# Nanobody mutations against UPF0102 protein AKJ09_06638

The site on UPF0102 protein AKJ09_06638, from Myxococcota, posed a problem of mixed chemistry. Arginine and lysine side chains lay among hydrophobic ones across a helix, a strand and nearby loops, so a binder had to accommodate positive charge while covering nonpolar surface and pairing with exposed backbone. All structures and binding outcomes here were computed, not measured.

Target sequence: MSPLPASHARGRAAEQAAAEWLLQRGFRVLWRNLRIGALELDIVAKKDDLVVIVEVRTRGRGSFESALGSISPAKQRLLLRGARGLWRGRLAKMPDVARVRIDVAAVTFGDDDAPSIEWIAGAITE

Starting nanobody: QVQLAESGGGLVQAGGSLRLSCAASGRTFRFITLGWFRQAPGKERDFVAGILVDDDPPYYADSVKGRFTITRDNYKNTLYLQMDSLKPEDTAVYYCKGAYEAPRGVPFRAVWGQGTLVTVSS

Here is the predicted structure of the unmutated complex.
């Protein structure tokens, strides 16, 4: 059996784990890997009047870096611009959207490929 | 808290014009978008027109483009919708919606007005 390259398989698995985490909490995924300007938004999901943009990170086992600390200030600014762009291009026209939030999901895989997620709601602000 | 209040609705003949106003009151917020929506009887609420407050030209639903004009007076915190060449299909309750930045850079929370009825007769 030829496994996929570990980094690609882990990236897709991490995004899937984050999507499932959202579904379990009543969110509906609207878009994955959505390009807004120069940025690609990993997951955009909606529950009631809230839209959440989720930046998904994969961490190695034993990493001590926090989920938010793994994201450079430059990337954080791009995500905020992406949220404004998403509003401009898509959300402003949706009558049932009243809030947008940016979350970070840091995913670590255990020995049996079981994901463990550190989720920070509202992680990225100015 | 911020409140939005629409005015200017009424009965008008097809081909006529109306100007809607949406006045903001209460705590001062920096709006990032302001817009108009409408809900016809038995239909879902639909987008009509919007403004990104910082710089960009207004944007419109295809069904009203060229007939409706959205404008804003920043000093009065008032949003306007000039509706020209009105059609019976424009009959609806019109709602104003404002989105503003929440603390710490969350792009927006939104607030709605109570609505104003526009009826366009044949």
């Amino acid at each position: 059996m030829s496994p996929l390259p570990a980094s690609h398989a882990r990236g897709r698995a991490a995004e899937q784990a984050a999507a499932e985490w959202l579904l379990q909490r009543g969110f509906r995924v609207l878009w994955r890997n959505l390009r807004i300007g120069a940025l690609e938004l990993d997951i955009v999901a909606k529950k009631d009047d809230l839209v959440v943009i989720v930046e998904v990170r994969t961490r190695g086992r034993g990493s001590f870096e926090s989920a938010l600390g793994s994201i450079s200030p430059a990337k954080q600014r791009l995500l905020l611009r992406g949220a404004r762009g998403l509003w401009r291009g898509r959300l402003a026209k949706m009558p049932d959207v009243a809030r947008v939030r940016i979350d970070v999901a840091a995913v670590t895989f255990g020995d049996d490929d079981a994901p463990s997620i550190e989720w920070i709601a509202g992680a990225i602000t100015e | 808290q911020v409140q939005l209040a629409e005015s200017g609705g009424g009965l008008v003949q097809a081909g006529g014009s109306l100007r809607l106003s949406c006045a903001a009151s209460g705590r001062t917020f920096r709006f990032i978008t302001l817009g108009w929506f409408r809900q016809a009887p038995g239909k879902e609420r639909d987008f009509v027109a919007g403004i990104l407050v910082d710089d960009d030209p207004p944007y419109y639903a295809d069904s009203v483009k060229g007939r409706f004009t959205i404008t804003r007076d920043n000093y009065k915190n008032t949003l306007y919708l000039q509706m020209d060449s009105l059609k019976p299909e424009d009959t609806a309750v019109y709602y104003c919606k404002g989105a503003y930045e929440a603390p710490r850079g969350v792009p927006f929370r939104a607030v709605w007005g109570q609505g104003t009825l526009v009826t366009v007769s044949s």

Numbering runs sequentially along each chain rather than by an antibody scheme. Each mutant was made from, and compared with, the working design, meaning the best one so far.

## 1. K97Y

With K97Y, the complex was predicted to be more loosely bound. The binder's K97, in CDR3, had hydrogen-bonded to the backbone of target M94 and V97. The mutant could not be placed reliably, perhaps because a rigid ring could not reproduce the reach of lysine's amine. Lysine stayed.

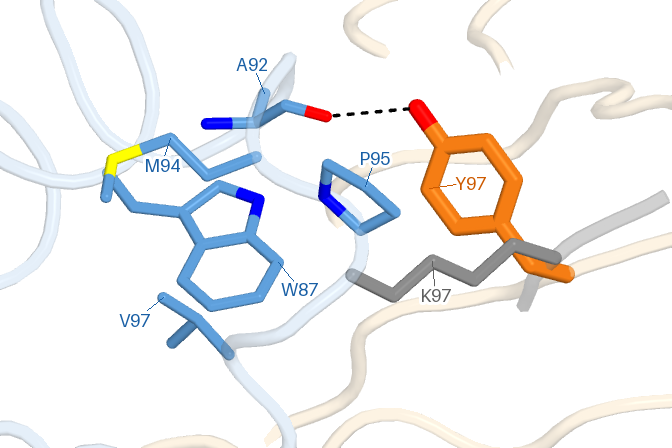
K97Y near target W87, A92, M94, P95 and V97, with the old side chain gray, the new one orange and target residues blue. The close-ups each come from a single predicted structure, whose polar contacts are dashed; the text counts only contacts that most of the models share.

## 2. L52Y

The computed binding outlook for L52Y was positive. Leucine at this CDR2 position had rested against target R88. Tyrosine kept that contact and added a hydrogen bond to the arginine's backbone, while binder P107 came against target R101. Either the broad ring or its hydroxyl could have helped. Y52 entered the working design.

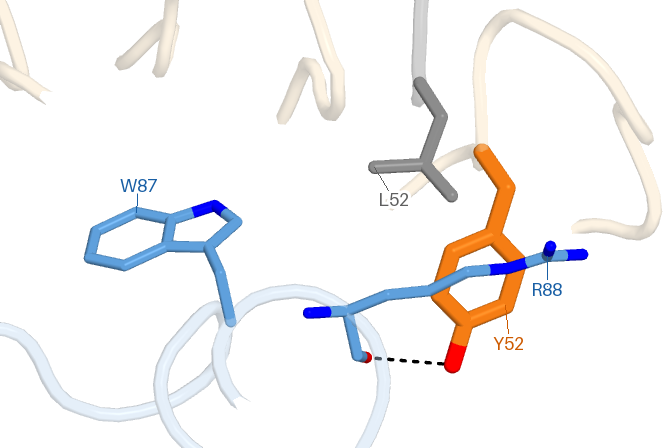
L52Y beside target W87 and R88.

## 3. K97M, E101L, V106Y

Together, K97M, E101L and V106Y pushed predicted binding sharply downward. These CDR3 mutations removed the lysine's hydrogen-bonding amine, the glutamate's salt bridge to target R84, and a valine that had touched target V100 and R101. No dependable complex emerged, the blame could not be divided, and all three were dropped.

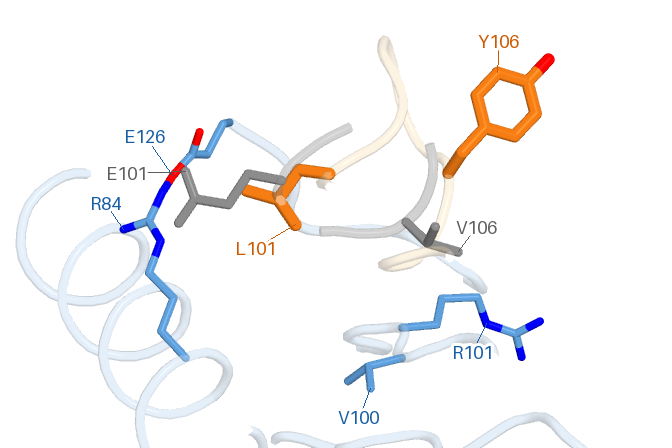
V106Y and E101L with target R84, V100, R101 and E126.

## 4. Y52F

With Y52F, the modelled complex seemed about as tightly bound. Phenylalanine lost the hydrogen bond to the backbone of target R88 but still lay against that residue. This suggested that the ring, more than the hydroxyl, explained tyrosine's advantage over leucine. The working design kept tyrosine.

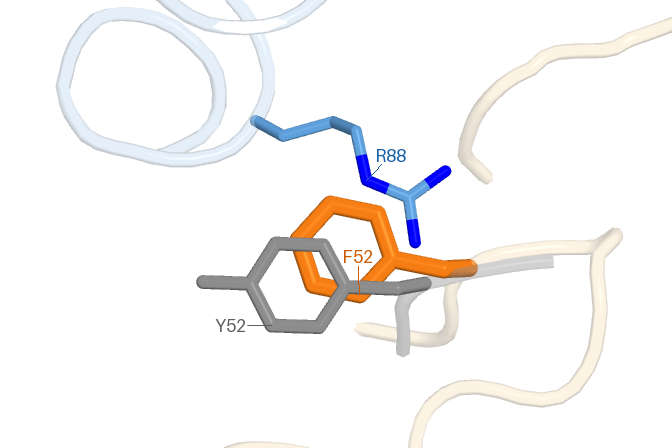
Y52F next to target R88.

## 5. R30Y, K97L, A102H

For R30Y, K97L and A102H combined, the predicted outlook was strongly negative. Binder R30 in CDR1 and A102 in CDR3 had made no lasting contact with the target, whereas K97 had held its backbone. The mutant's position was uncertain. Losing the lysine was the likeliest cause, though it was not isolated here, and the set was discarded.

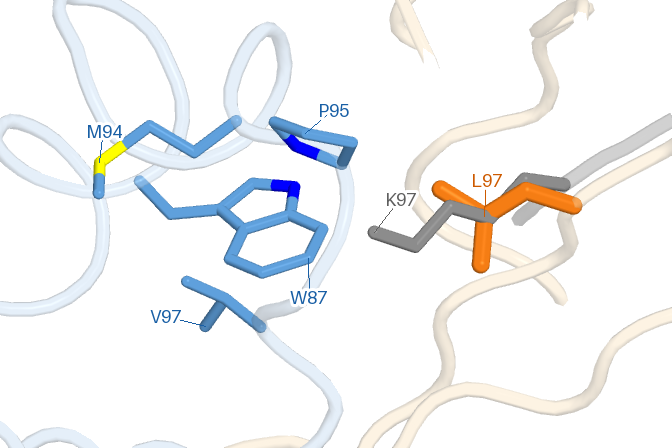
K97L among target W87, M94, P95 and V97.

## 6. R30K

R30K left predicted binding essentially where it was. Neither arginine nor lysine engaged the target steadily from this CDR1 position, and the swap preserved the charge. Binder P107 lost touch with target R101 at no evident cost. Arginine was retained.

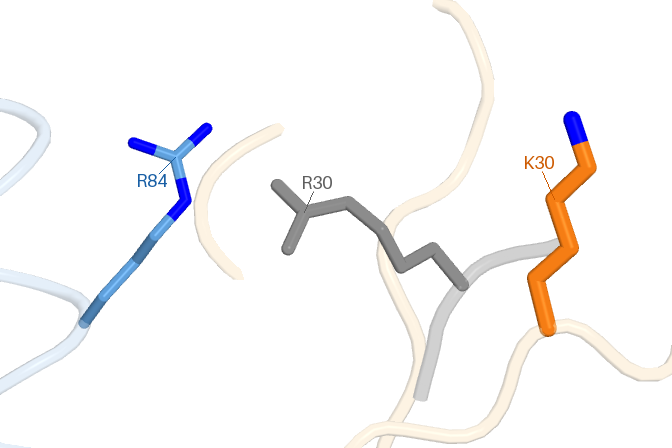
R30K in the vicinity of target R84.

## 7. T33R, K97R, A110R

With T33R, K97R and A110R, the complex was expected to be far more loosely bound. Binder T33, in CDR1, had hydrogen-bonded to target W87 and touched A92, while binder A110, in CDR3, had paired backbones with target A98. Arginine kept the charge at binder position 97, yet no trustworthy arrangement resulted. Three bulky cations may have crowded or repelled an already basic surface. None was kept.

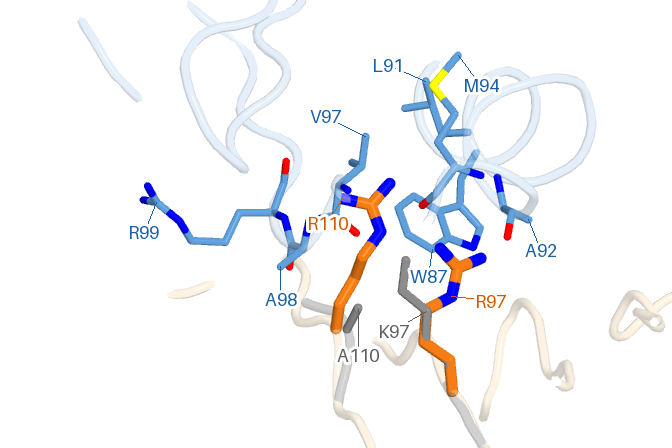
A110R and K97R, with the mutant laid onto the earlier design's pose, near target W87, L91, A92, M94, V97, A98 and R99.

## 8. Y52E

The modelled outlook for Y52E was negative. Glutamate stayed against target R88 and formed a salt bridge with it, but the hydrogen bond to its backbone disappeared, as did binder P107's contact with target R101. Since phenylalanine had managed without that hydrogen bond, the likelier lesson was that opposite charge could not replace an aromatic face. Tyrosine remained.

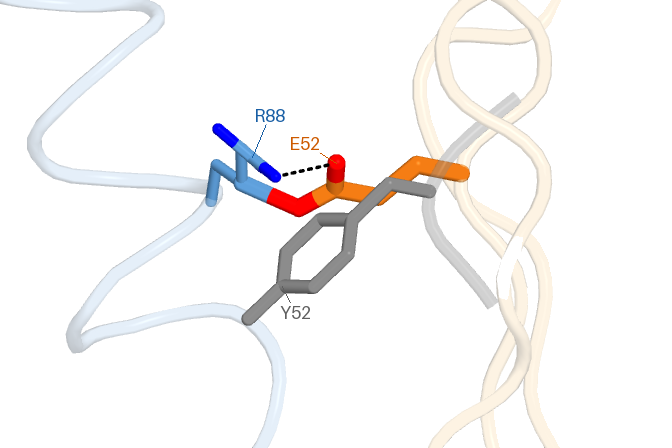
Y52E alongside target R88.

## 9. T33D, K97N, P107S

T33D, K97N and P107S together lowered predicted binding. Binder D33 traded threonine's hold on target W87 for a salt bridge with R88, and binder N97 bonded to target W87 instead of the loop backbone. In CDR3, serine replaced proline's contacts with target R101 and I102 by hydrogen bonds to the backbone of target V100, I102 and I124.

The nanobody also shifted: its F47 and Y59 left target K93, and its F37 exchanged target P95 for A92. The new polar bonds apparently did not repay these losses, and the mutant was set aside.

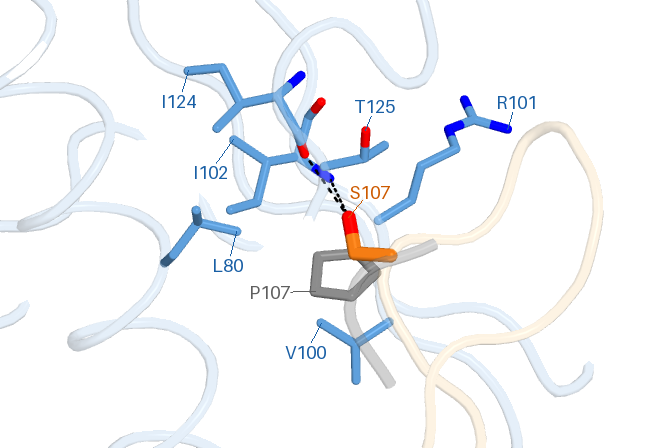
P107S with target L80, V100, R101, I102, I124 and T125.

## 10. K97I

With K97I, the complex was predicted to be much more loosely bound. Isoleucine's side chain could not hydrogen-bond to the backbone of target M94 and V97, and the binder's placement became unreliable. As a lone mutation, it strengthened the inference that this spot needed a long, flexible donor. Lysine stayed.

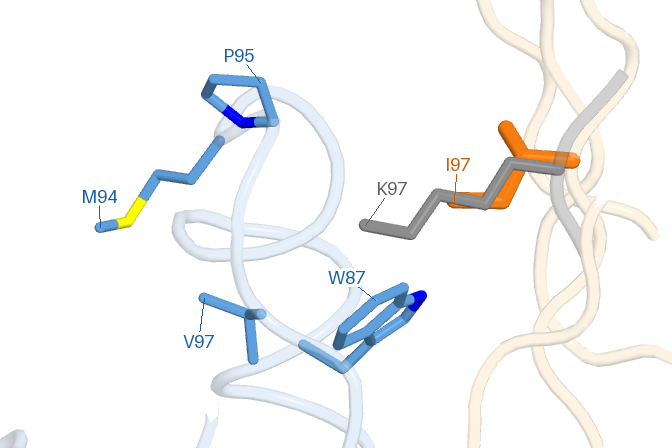
K97I near target W87, M94, P95 and V97.

## 11. P107V

The computed outlook for P107V was strongly positive. Proline had touched target R101 and I102. Valine nestled against target L80 and I102 and made a backbone hydrogen bond with V100, while binder R109 settled against target R99.

Proline lacks a backbone NH, so replacing it plausibly let CDR3 pair more fully with the target strand. Serine had made that bond too, in a mutant confounded by other changes, but valine also brought hydrophobic bulk. V107 was carried forward.

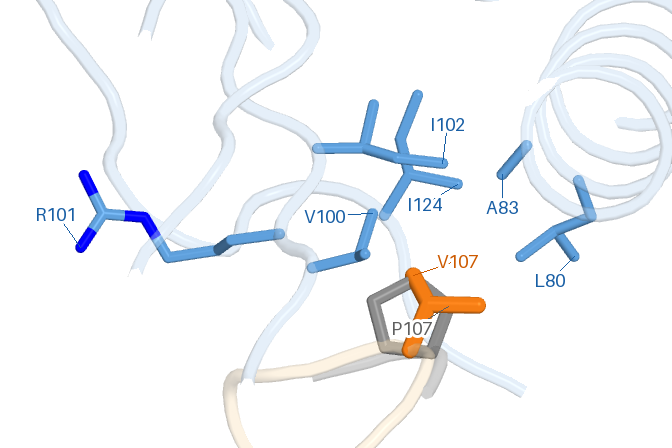
P107V among target L80, A83, V100, R101, I102 and I124.

## 12. A99V, G105L, V106D

A99V, G105L and V106D pushed predicted binding upward. Within CDR3, V99 met target W87 as alanine had, and L105, like glycine, only grazed the target. D106 replaced a marginal valine contact with a salt bridge to target R99, although binder R109 drew away from that residue and binder D56 lost a salt bridge to target R88. The aspartate offered the most visible explanation, but no mutation was isolated. All three joined the working design.

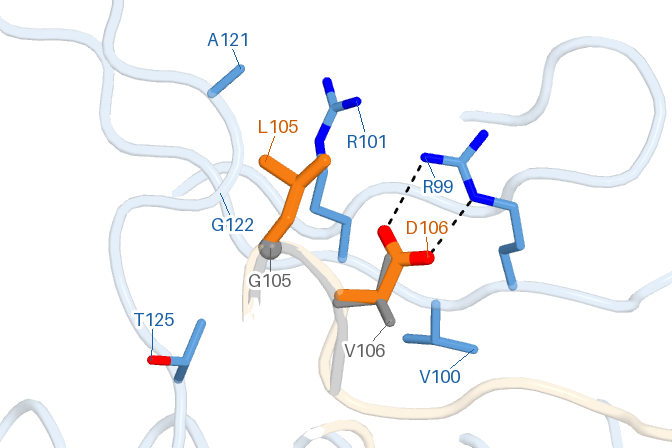
V106D and G105L with target R99, V100, R101, A121, G122 and T125.

## 13. D106S, F108H, R109L

With D106S, F108H and R109L, the modelled complex seemed more loosely bound. Serine reduced the salt bridge with target R99 to a hydrogen bond, while leucine touched that arginine and removed a neighbouring like charge. Histidine kept the backbone bond to target V100 but lost phenylalanine's nonpolar contact with it. It also hydrogen-bonded to target W87, which binder T33 ceased to do. Weaker charge pairing or poorer hydrophobic burial could each have contributed, and these CDR3 mutations were dropped.

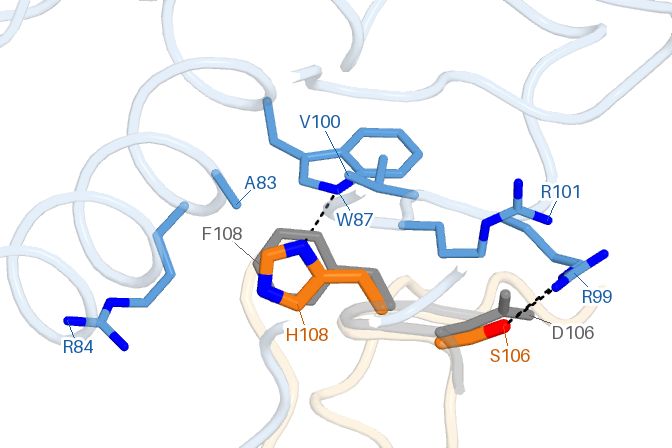
F108H and D106S beside target A83, R84, W87, R99, V100 and R101.

## 14. Y52F

In the updated working design, the predicted outlook for Y52F was neutral. Phenylalanine again gave up the hydrogen bond while staying against target R88, and this time also reached target A92. The hydroxyl again appeared dispensable, though tyrosine was kept.

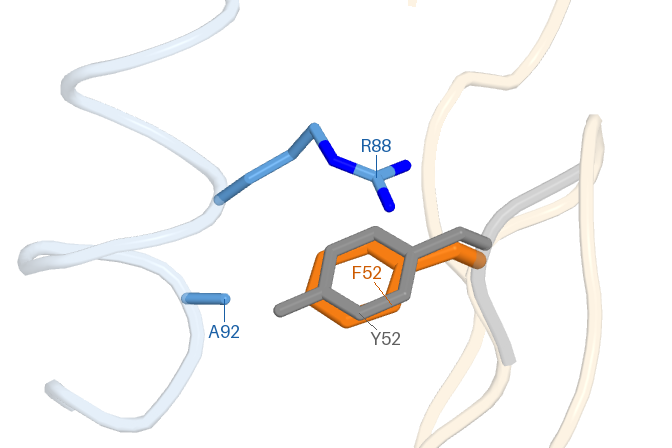
Y52F with target R88 and A92.

## 15. E101V

E101V made little difference to predicted binding. This CDR3 glutamate had paired with target R84 but sat near the like charge of target E126. Valine removed both interactions and touched E126, while binder R30 and D56 formed salt bridges with target E126 and R88, respectively. Gains and losses may have cancelled, and glutamate stayed.

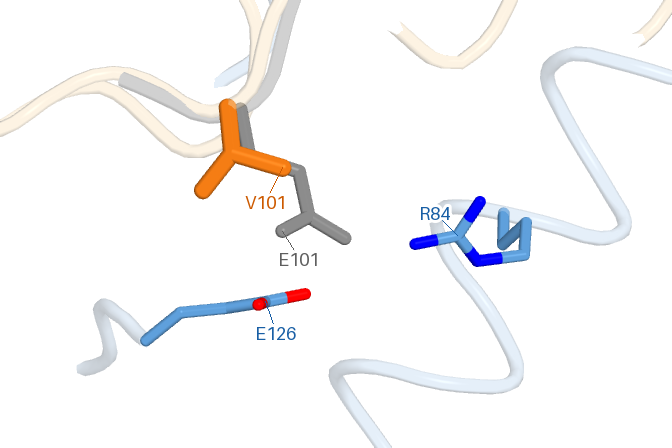
E101V near target R84 and E126.

## 16. R109A

With R109A, the complex was expected to be about as tightly bound. The CDR3 arginine had sat near the positive charge of target R99, whereas alanine only brushed target A98 and R99. Removing the apparent repulsion brought no clear benefit, which the contacts did not explain. The mutation was not adopted.

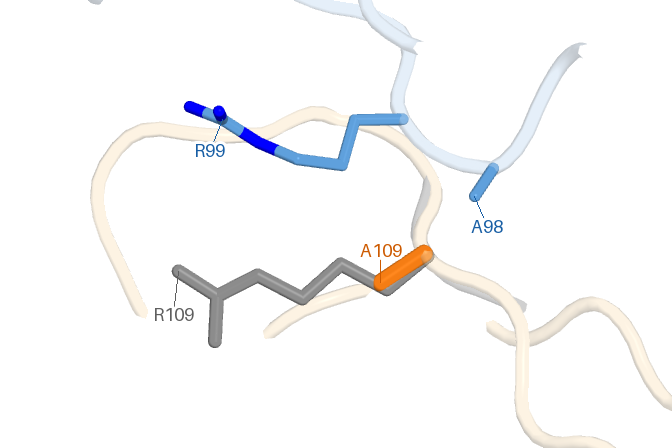
R109A next to target A98 and R99.

## What the predictions favored

The best design was mutant 12, carrying L52Y, A99V, G105L, V106D and P107V. It was predicted to bind far better than the starting nanobody, with a confidently modelled interface.

Final nanobody: QVQLAESGGGLVQAGGSLRLSCAASGRTFRFITLGWFRQAPGKERDFVAGIYVDDDPPYYADSVKGRFTITRDNYKNTLYLQMDSLKPEDTAVYYCKGVYEAPRLDVFRAVWGQGTLVTVSS

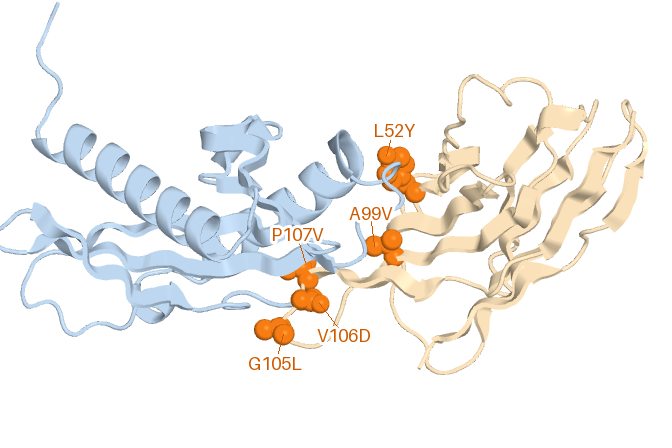
The whole final complex, with the target pale blue, the binder pale orange and side chains that differ from the start as orange spheres.

The predictions favored a CDR3 whose V107, F108 and A110 paired backbones with the target strand and adjoining loop. Binder position 107 suited a small hydrophobic residue with a free NH, facing target L80 and I102. Position 97 favored lysine, reaching the backbone of target M94 and V97, and position 52 an aromatic ring against target R88.

Phenylalanine at binder position 108 and aspartate at 106 were supported only by grouped mutations. Binder T33 and V99 met target W87, while the framework's F37, F47, R45 and W112, never mutated, covered the target loop from K93 to P95. Binder positions 30, 101 and 109 tolerated the single swaps tried.

The predictions argued against replacing the binder's K97, restoring proline at 107, or trading the ring at 52 for an acid merely because the target was basic.